The surface this nanobody covers on its target, an XRE family transcriptional regulator from Paenibacillus, is built from strands near the two ends of the chain, an adjoining helix, and a loop leaving another helix.

Target sequence: MSVAIVIKLESVLSEAGITKNALAREAKVRPNLIYDMCDGKTKRIDLETLSVILDTLISMTGRRYSLSDILEYIEDVKQ

Starting nanobody: QVQLVESGGGSVQPGESLRLSCQASGRISSIYRMAWYRQAPGKQRELVARIYSSGDIEYGDSAWGRFTISRDNTRNTVYLQMTSLNVEDTAVYYCNGIIIEPGKGPRAGRYWGRGTQVTVSS

Predicted structure:
């Protein structure tokens, strides 16, 4: 099993018309943090960092976001 | 909903080449990762190759040096170029995708194609 929790940040940014660099700049995080999340390379993330990302997305868009928009558990069901 | 359809399988002789294709269709916001797996008779399904949205590639042990995964971003299609095929490569080859559906509440899922048979025999 290669992954069970998927980070959907790239899809959220695409839907909102926000670049990865813009999010990183507004959230005051290193751009590589956002790039790694979008590339599926992130294995650990601080809860505070995750909170800042959500708050920043809400602030930038005026839309409501929740944790389930960013992270999703995918059950590994055999065919 | 998302659908994966493999094509390009068939019967070949040892030393020959095949190119497999897998096209993703339906409600797709982004493709997080695409992969090829295979399952030979009496064996467990094993990773052949995977390609991430970044373009990063990982190969399974069976593919090393002989198989190449590639992607056409404009067609949501992933390819597996197989060269120097031998009898041990006989298997059903499956496309697998981690794909995110569009919308304000995006949904991710793991999707499997039905597989395409590759048979290598003299």
């Amino acid at each position: 099993m290669s992954v069970a929790i998927v980070i959907k940040l790239e899809s959220v940014l695409s839907e909102a018309g926000i670049t990865k660099n813009a999010l990183a700049r507004e959230a005051k995080v290193r751009p590589n943090l956002i790039y790694d999340m979008c590339d599926g390379k992130t294995k650990r993330i601080d809860l505070e960092t995750l909170s800042v990302i959500l708050d920043t997305l809400i602030s930038m868009t005026g839309r409501r976001y929740s944790l389930s928009d960013i992270l999703e558990y995918i059950e590994d069901v055999k065919q | 909903q998302v659908q994966l359809v493999e094509s390009g399988g068939g019967s070949v002789q040892p030393g020959e080449s095949l190119r497999l294709s897998c096209q993703a269709s339906g409600r797709i916001s982004s493709i997080y990762r695409m992969a090829w797996y295979r399952q030979a008779p009496g064996k467990q399904r094993e990773l052949v190759a995977r390609i991430y949205s970044s373009g990063d590639i990982e190969y399974g042990d069976s593919a090393w040096g002989r198989f190449t995964i590639s992607r056409d971003n404009t067609r949501n299609t992933v390819y597996l170029q197989m060269t120097s095929l031998n009898v041990e490569d006989t298997a059903v080859y499956y496309c697998n995708g981690i794909i995110i559906e569009p919308g304000k509440g995006p949904r991710a899922g793991r999707y499997w194609g039905r597989g395409t048979q590759v048979t290598v025999s003299s």

All structures and effects here come from comparing computed models of the interface, not from measurement. Numbering runs sequentially along each chain rather than by an antibody scheme.

Initially, CDR3 lies across target V6, K8 and I74, CDR1 reaches S11 and G40, and CDR2 meets D39 and K41. Each mutant is made from the template, the best design so far, and mutations are always in the binder.

Y52→F/S53→A/P106→G changes two CDR2 residues that graze target D39, and a CDR3 proline resting on target K8 and S11. Predicted affinity comes out about even with the template, which stays. G106 keeps the backbone hydrogen bond to K8 but loses the packing, perhaps offset by a new salt bridge from binder R107 to target E72.

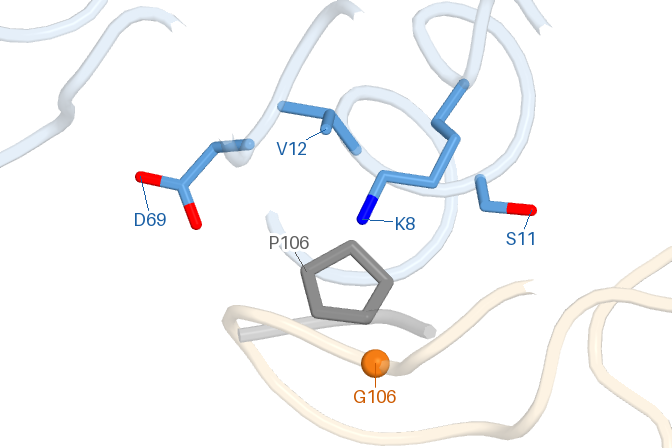
P106→G beside target K8, S11, V12 and D69, with the old side chain gray, the new orange and target residues blue. Here and below, any dashes link polar atoms that lie close in one sampled model; the discussion ignores those that don't recur across predictions.

S54→N alters the CDR2 serine lying against target D39. Binding drops in the model. No reliable pose emerges, so contacts cannot tell us why.

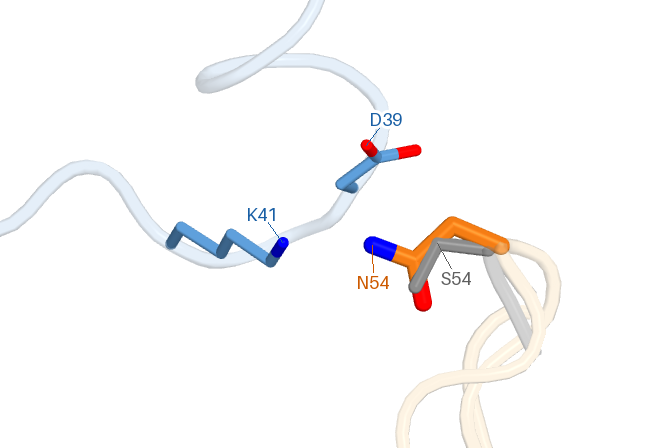
S54→N, overlaid on the template pose, near target D39 and K41.

S29→L replaces the CDR1 serine that hydrogen-bonds to target S11. This mutant is predicted to be the weaker binder. Its placement is uncertain, but leucine has no hydroxyl, and losing that bond is a plausible cost.

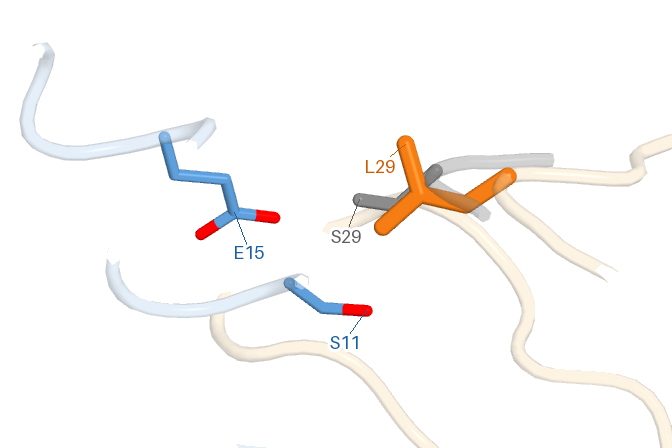
S29→L near target S11 and E15.

Y52→R/I100→R/R110→K changes residues that respectively brush target D39, lean on K8 and hydrogen-bond to the V3 backbone. Modelled association is disfavored relative to the template. There is no dependable pose; an arginine beside target K8 might be repelled, but that mutation is not isolated.

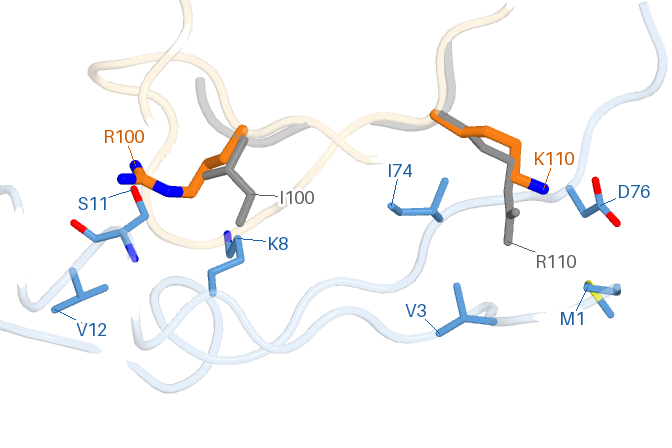
R110→K and I100→R, overlaid on the template pose, near target V3, K8, S11 and I74.

G105→R/R107→K/A108→N falls in CDR3, where G105 skims target D69, R107 skims K8 and E72, and A108 sits on V6 and I74 with a backbone bond to E72. With these mutations, predicted binding weakens. The complex is too uncertain to assign a cause.

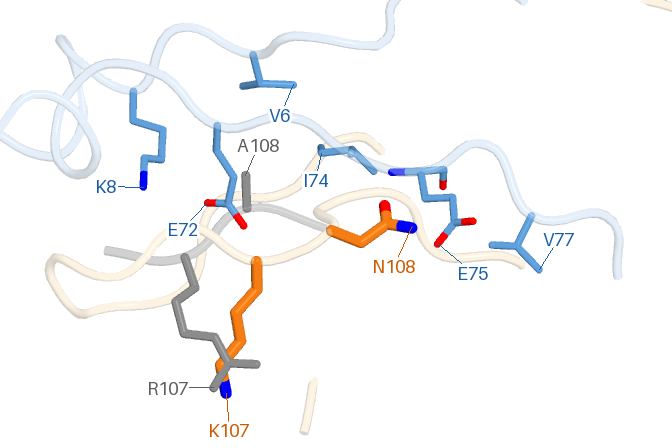
A108→N and R107→K, overlaid on the template pose, near target V6, K8, E72 and I74.

Y32→I/K104→R/A108→Y changes that same alanine, a lysine grazing target D69, and a CDR1 tyrosine against target V6 and G40. Computed affinity comes out roughly level, and the template is kept. The pose shifts: Y108 spans target V6, K8, S11 and I74 and hydrogen-bonds to S11, while I32 hardly engages and binder S29, S54 and I100 lose contacts. Gains and losses seem to cancel.

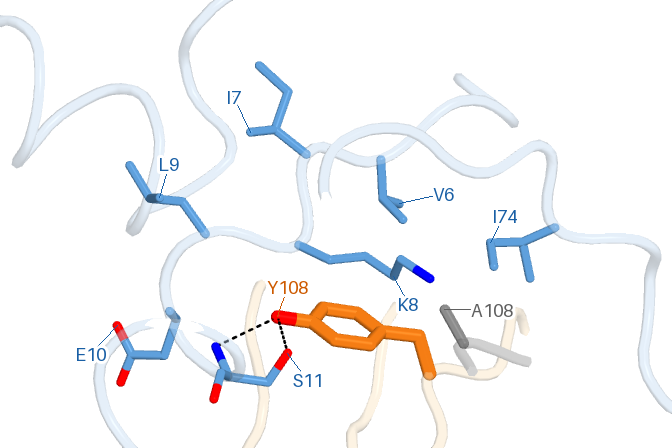
A108→Y among target V6, K8, S11 and I74.

Y32→W/S53→L/I98→R enlarges the tyrosine on target V6 and G40, a serine at the edge of D39, and an isoleucine on V6. Binding falls, according to the model. No trustworthy pose results; crowding, or a charge against hydrophobic V6, could be responsible.

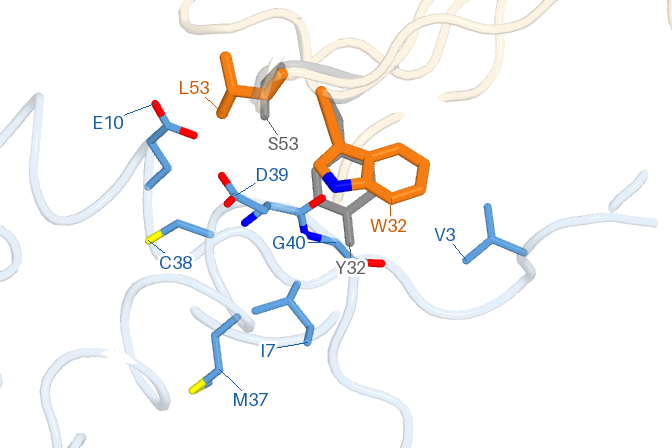
Y32→W and S53→L, overlaid on the template pose, near target I7, E10, D39 and G40.

S54→K puts a positive charge where serine meets target D39. Against the template, it is expected to bind more weakly. The model finds no convincing arrangement, so a neighboring acid is apparently not enough to make lysine fit.

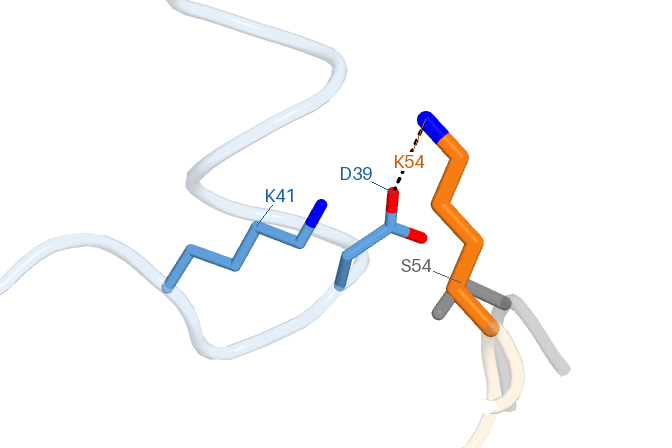
S54→K beside target D39 and K41.

S29→A/S54→G/G109→F trims the serines touching target S11 and D39 and adds a ring where glycine skirts I74. Predicted association is less favorable than the template's. The pose is unresolved, though a cost for removing the S29 hydroxyl would agree with the leucine mutant.

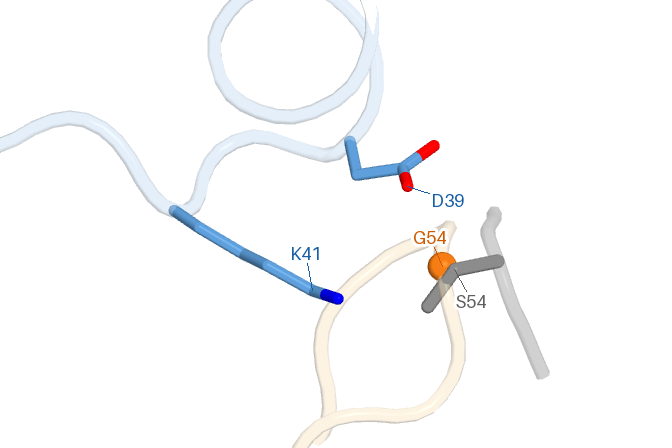
S54→G beside target D39 and K41.

G103→D changes a CDR3 glycine in glancing contact with target E15. With it, modelled binding weakens. Lacking a reliable structure, I can only suggest repulsion between the acids or a loop that needs glycine's flexibility.

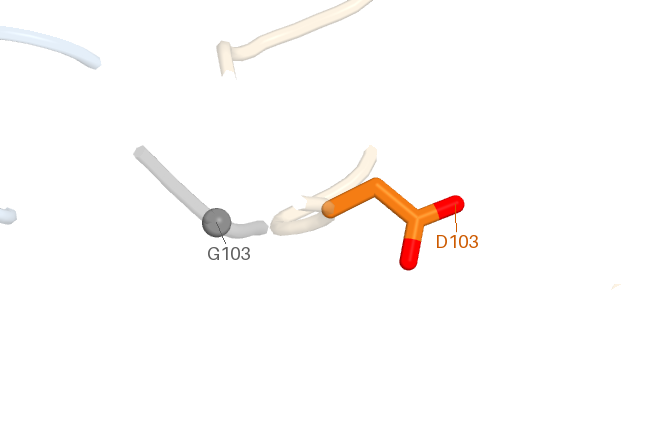
G103→D, overlaid on the template pose, with no target residue close enough to draw.

Y52→K replaces the tyrosine that just reaches target D39. Predicted affinity is about even, leaving the template unchanged. K52 only brushes target G40. Binder S54 trades packing for a backbone hydrogen bond with D39, and binder D56 loses its salt bridge to target K41, suggesting rearrangement without net gain.

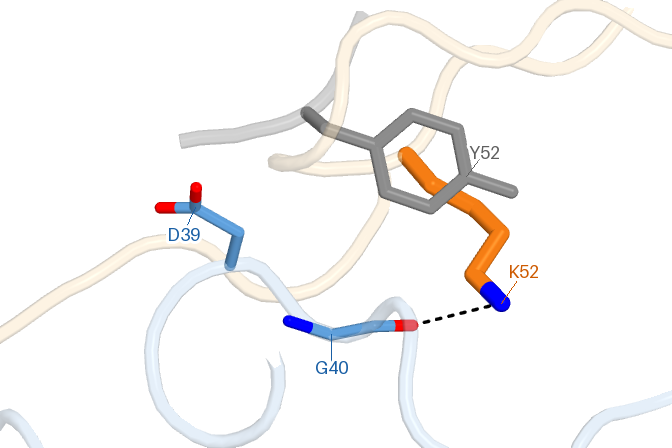
Y52→K near target D39 and G40.

S54→Y puts an aromatic ring in place of the serine on target D39. Binding rises in the model, and this mutant becomes the template. Y54 lies against target G40 and K41 and hydrogen-bonds to K43; binder P106 picks up target V12, while the D56 salt bridge goes. The ring probably offers this loop a broad packing face that serine, asparagine, lysine and glycine cannot.

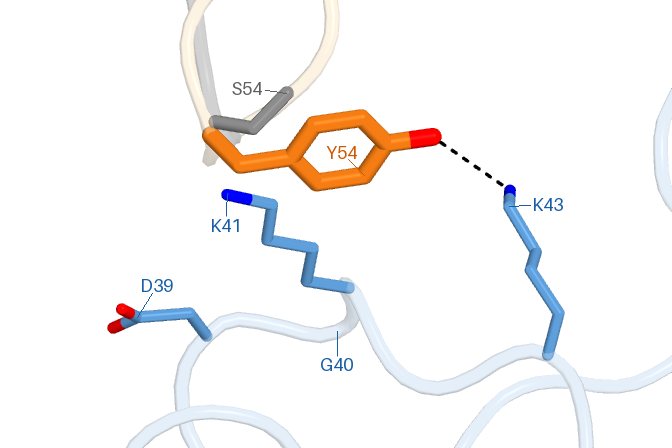
S54→Y, with the old binder overlaid on the new pose, beside target D39, G40, K41 and K43.

S30→M/Y32→D/P106→I changes a serine grazing target E10, the tyrosine now on V3 and G40, and the proline on K8, S11 and V12. This mutant is predicted to be a far stronger binder, and all three mutations carry forward. M30 rests on target E10, D32 on V6, and I106 on K8, S11 and E15, keeping its backbone bond to K8. Binder R33 bonds to the target V3 backbone, and framework Y37 and Q44 reach target V77 and Q79. Larger nonpolar side chains along the helix may explain the gain, but no mutation is isolated.

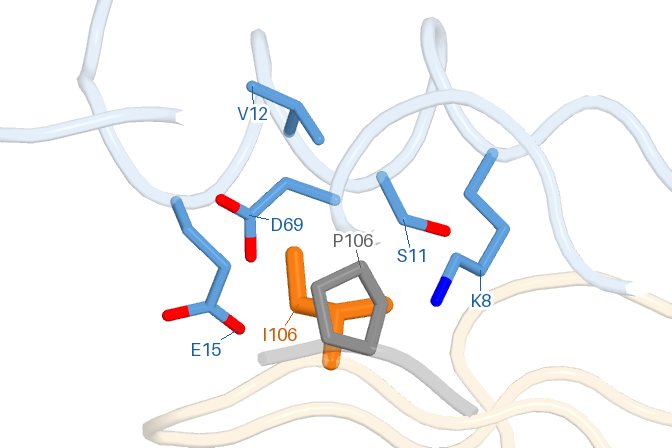
P106→I against target K8, S11, V12 and E15.

I98→M/P102→N/G103→Y alters the isoleucine on target V6 and I74, a proline skimming E15, and the glycine whose backbone now bonds to E15. Computed association is strongly disfavored relative to the template. The pose shifts, M98 exchanges V6 for A4, Y103 finds no stable partner, and binder Y54 loses its bond to target K43. Both disturbed strand packing and loss of the glycine could contribute.

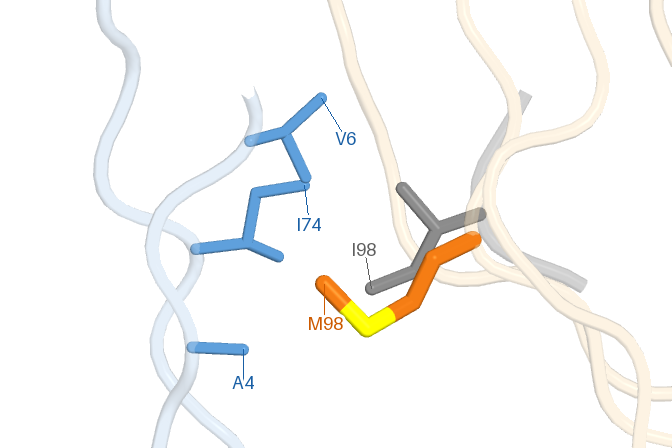
I98→M near target A4, V6 and I74.

D32→G/R33→K/I106→S shortens the residues that meet target V6, the V3 backbone, and the K8, S11 and E15 patch. Predicted binding weakens sharply. No credible pose remains; stripping packing surface from two loops at once is a possible cause.

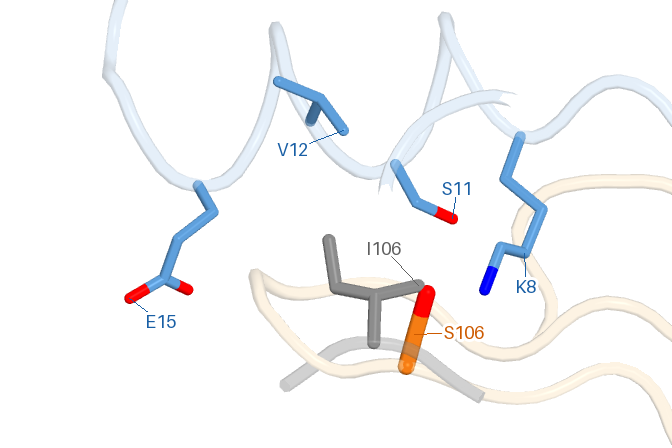
I106→S near target K8, S11, V12 and E15.

D32→Y/Y52→F/R110→F changes the aspartate on target V6, a tyrosine now brushing S2 and V3, and an arginine now lying on I74 and V77 and bonded to the E75 backbone. Modelled affinity comes out about even, so the template stands. Y32 covers target V6, I7 and G40, F110 nestles between the two terminal strands, and binder W112 bonds to target D76. Lost contacts from binder R33, Y37 and Q44 may balance these gains.

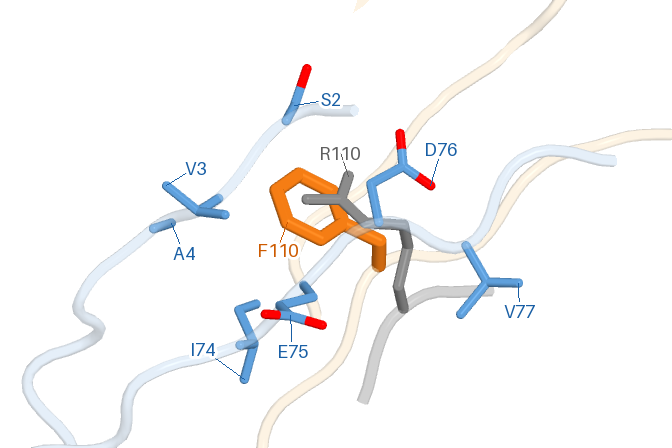
R110→F among target S2, V3, A4, I74, E75 and D76.

D32→Y/Y52→F/Y54→S repeats two of those mutations and removes the ring engaging target G40, K41 and K43. Binding drops steeply in the model. S54 touches only D39, and binder R33, Y37 and Q44 again lose their contacts. Losing Y54 probably matters, given its earlier effect alone, although this mutant also lacks the previous one's F110.

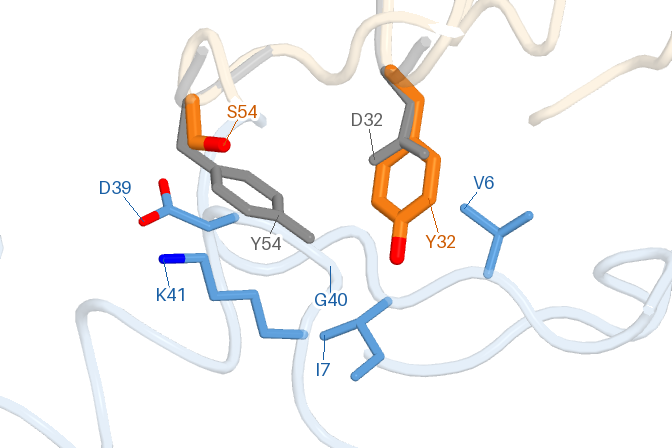
Y54→S and D32→Y, with the old binder overlaid on the new pose, near target V6, I7, D39, G40 and K41.

D32→Y/P102→G/R110→F changes the aspartate on target V6, the proline skimming E15, and the arginine along I74, E75 and V77. This mutant is predicted to be the stronger binder and becomes the template. Y32 again covers target V6, I7 and G40, bonding to the I7 backbone; F110 contacts S2 through A4 and I74 through D76; and binder W112 engages D76. G102 has no lasting contact. These contacts resemble those of D32→Y/Y52→F/R110→F and do not explain the different outcome, which might reflect a more flexible loop or the retained Y52.

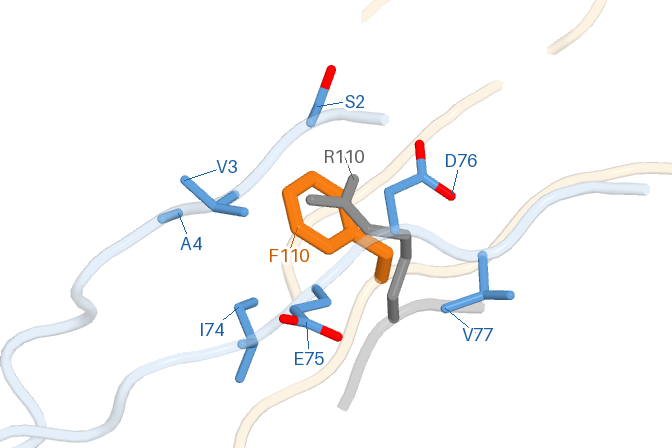
R110→F beside target S2, V3, A4, I74, E75 and D76.

The best design overall carries S30→M/S54→Y/P102→G/P106→I/R110→F, with position 32 back at tyrosine, and is predicted to bind far better than the start, with a confidently modelled interface.

Final sequence: QVQLVESGGGSVQPGESLRLSCQASGRISMIYRMAWYRQAPGKQRELVARIYSYGDIEYGDSAWGRFTISRDNTRNTVYLQMTSLNVEDTAVYYCNGIIIEGGKGIRAGFYWGRGTQVTVSS

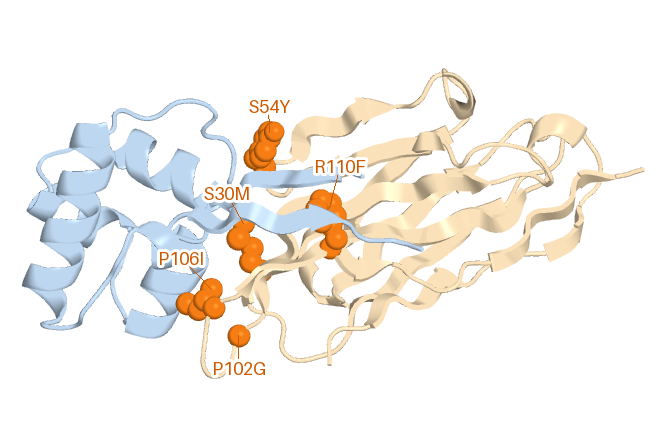
The final complex, with the target pale blue, the binder pale orange and side chains that differ from the start as orange spheres.

The predictions favor broad nonpolar and aromatic packing, held in register by backbone hydrogen bonds. Over the target's strands and neighboring K8, that means binder Y32, I98, I100 and A108, with F110 bridging the chain ends and W112 beside it, though positions 32, 108 and 110 accept alternatives in some combinations. Along the target helix, they favor nonpolar side chains at binder 30 and 106 and a small hydrogen-bonding serine at 29. The clearest single preference is tyrosine at 54, against target G40 and K41, whereas binder 52 tolerates phenylalanine or lysine. They argue against asparagine or lysine at 54, replacing S29 or G103, and, less certainly because the mutations came in groups, putting charged or polar residues in place of the CDR3 isoleucines.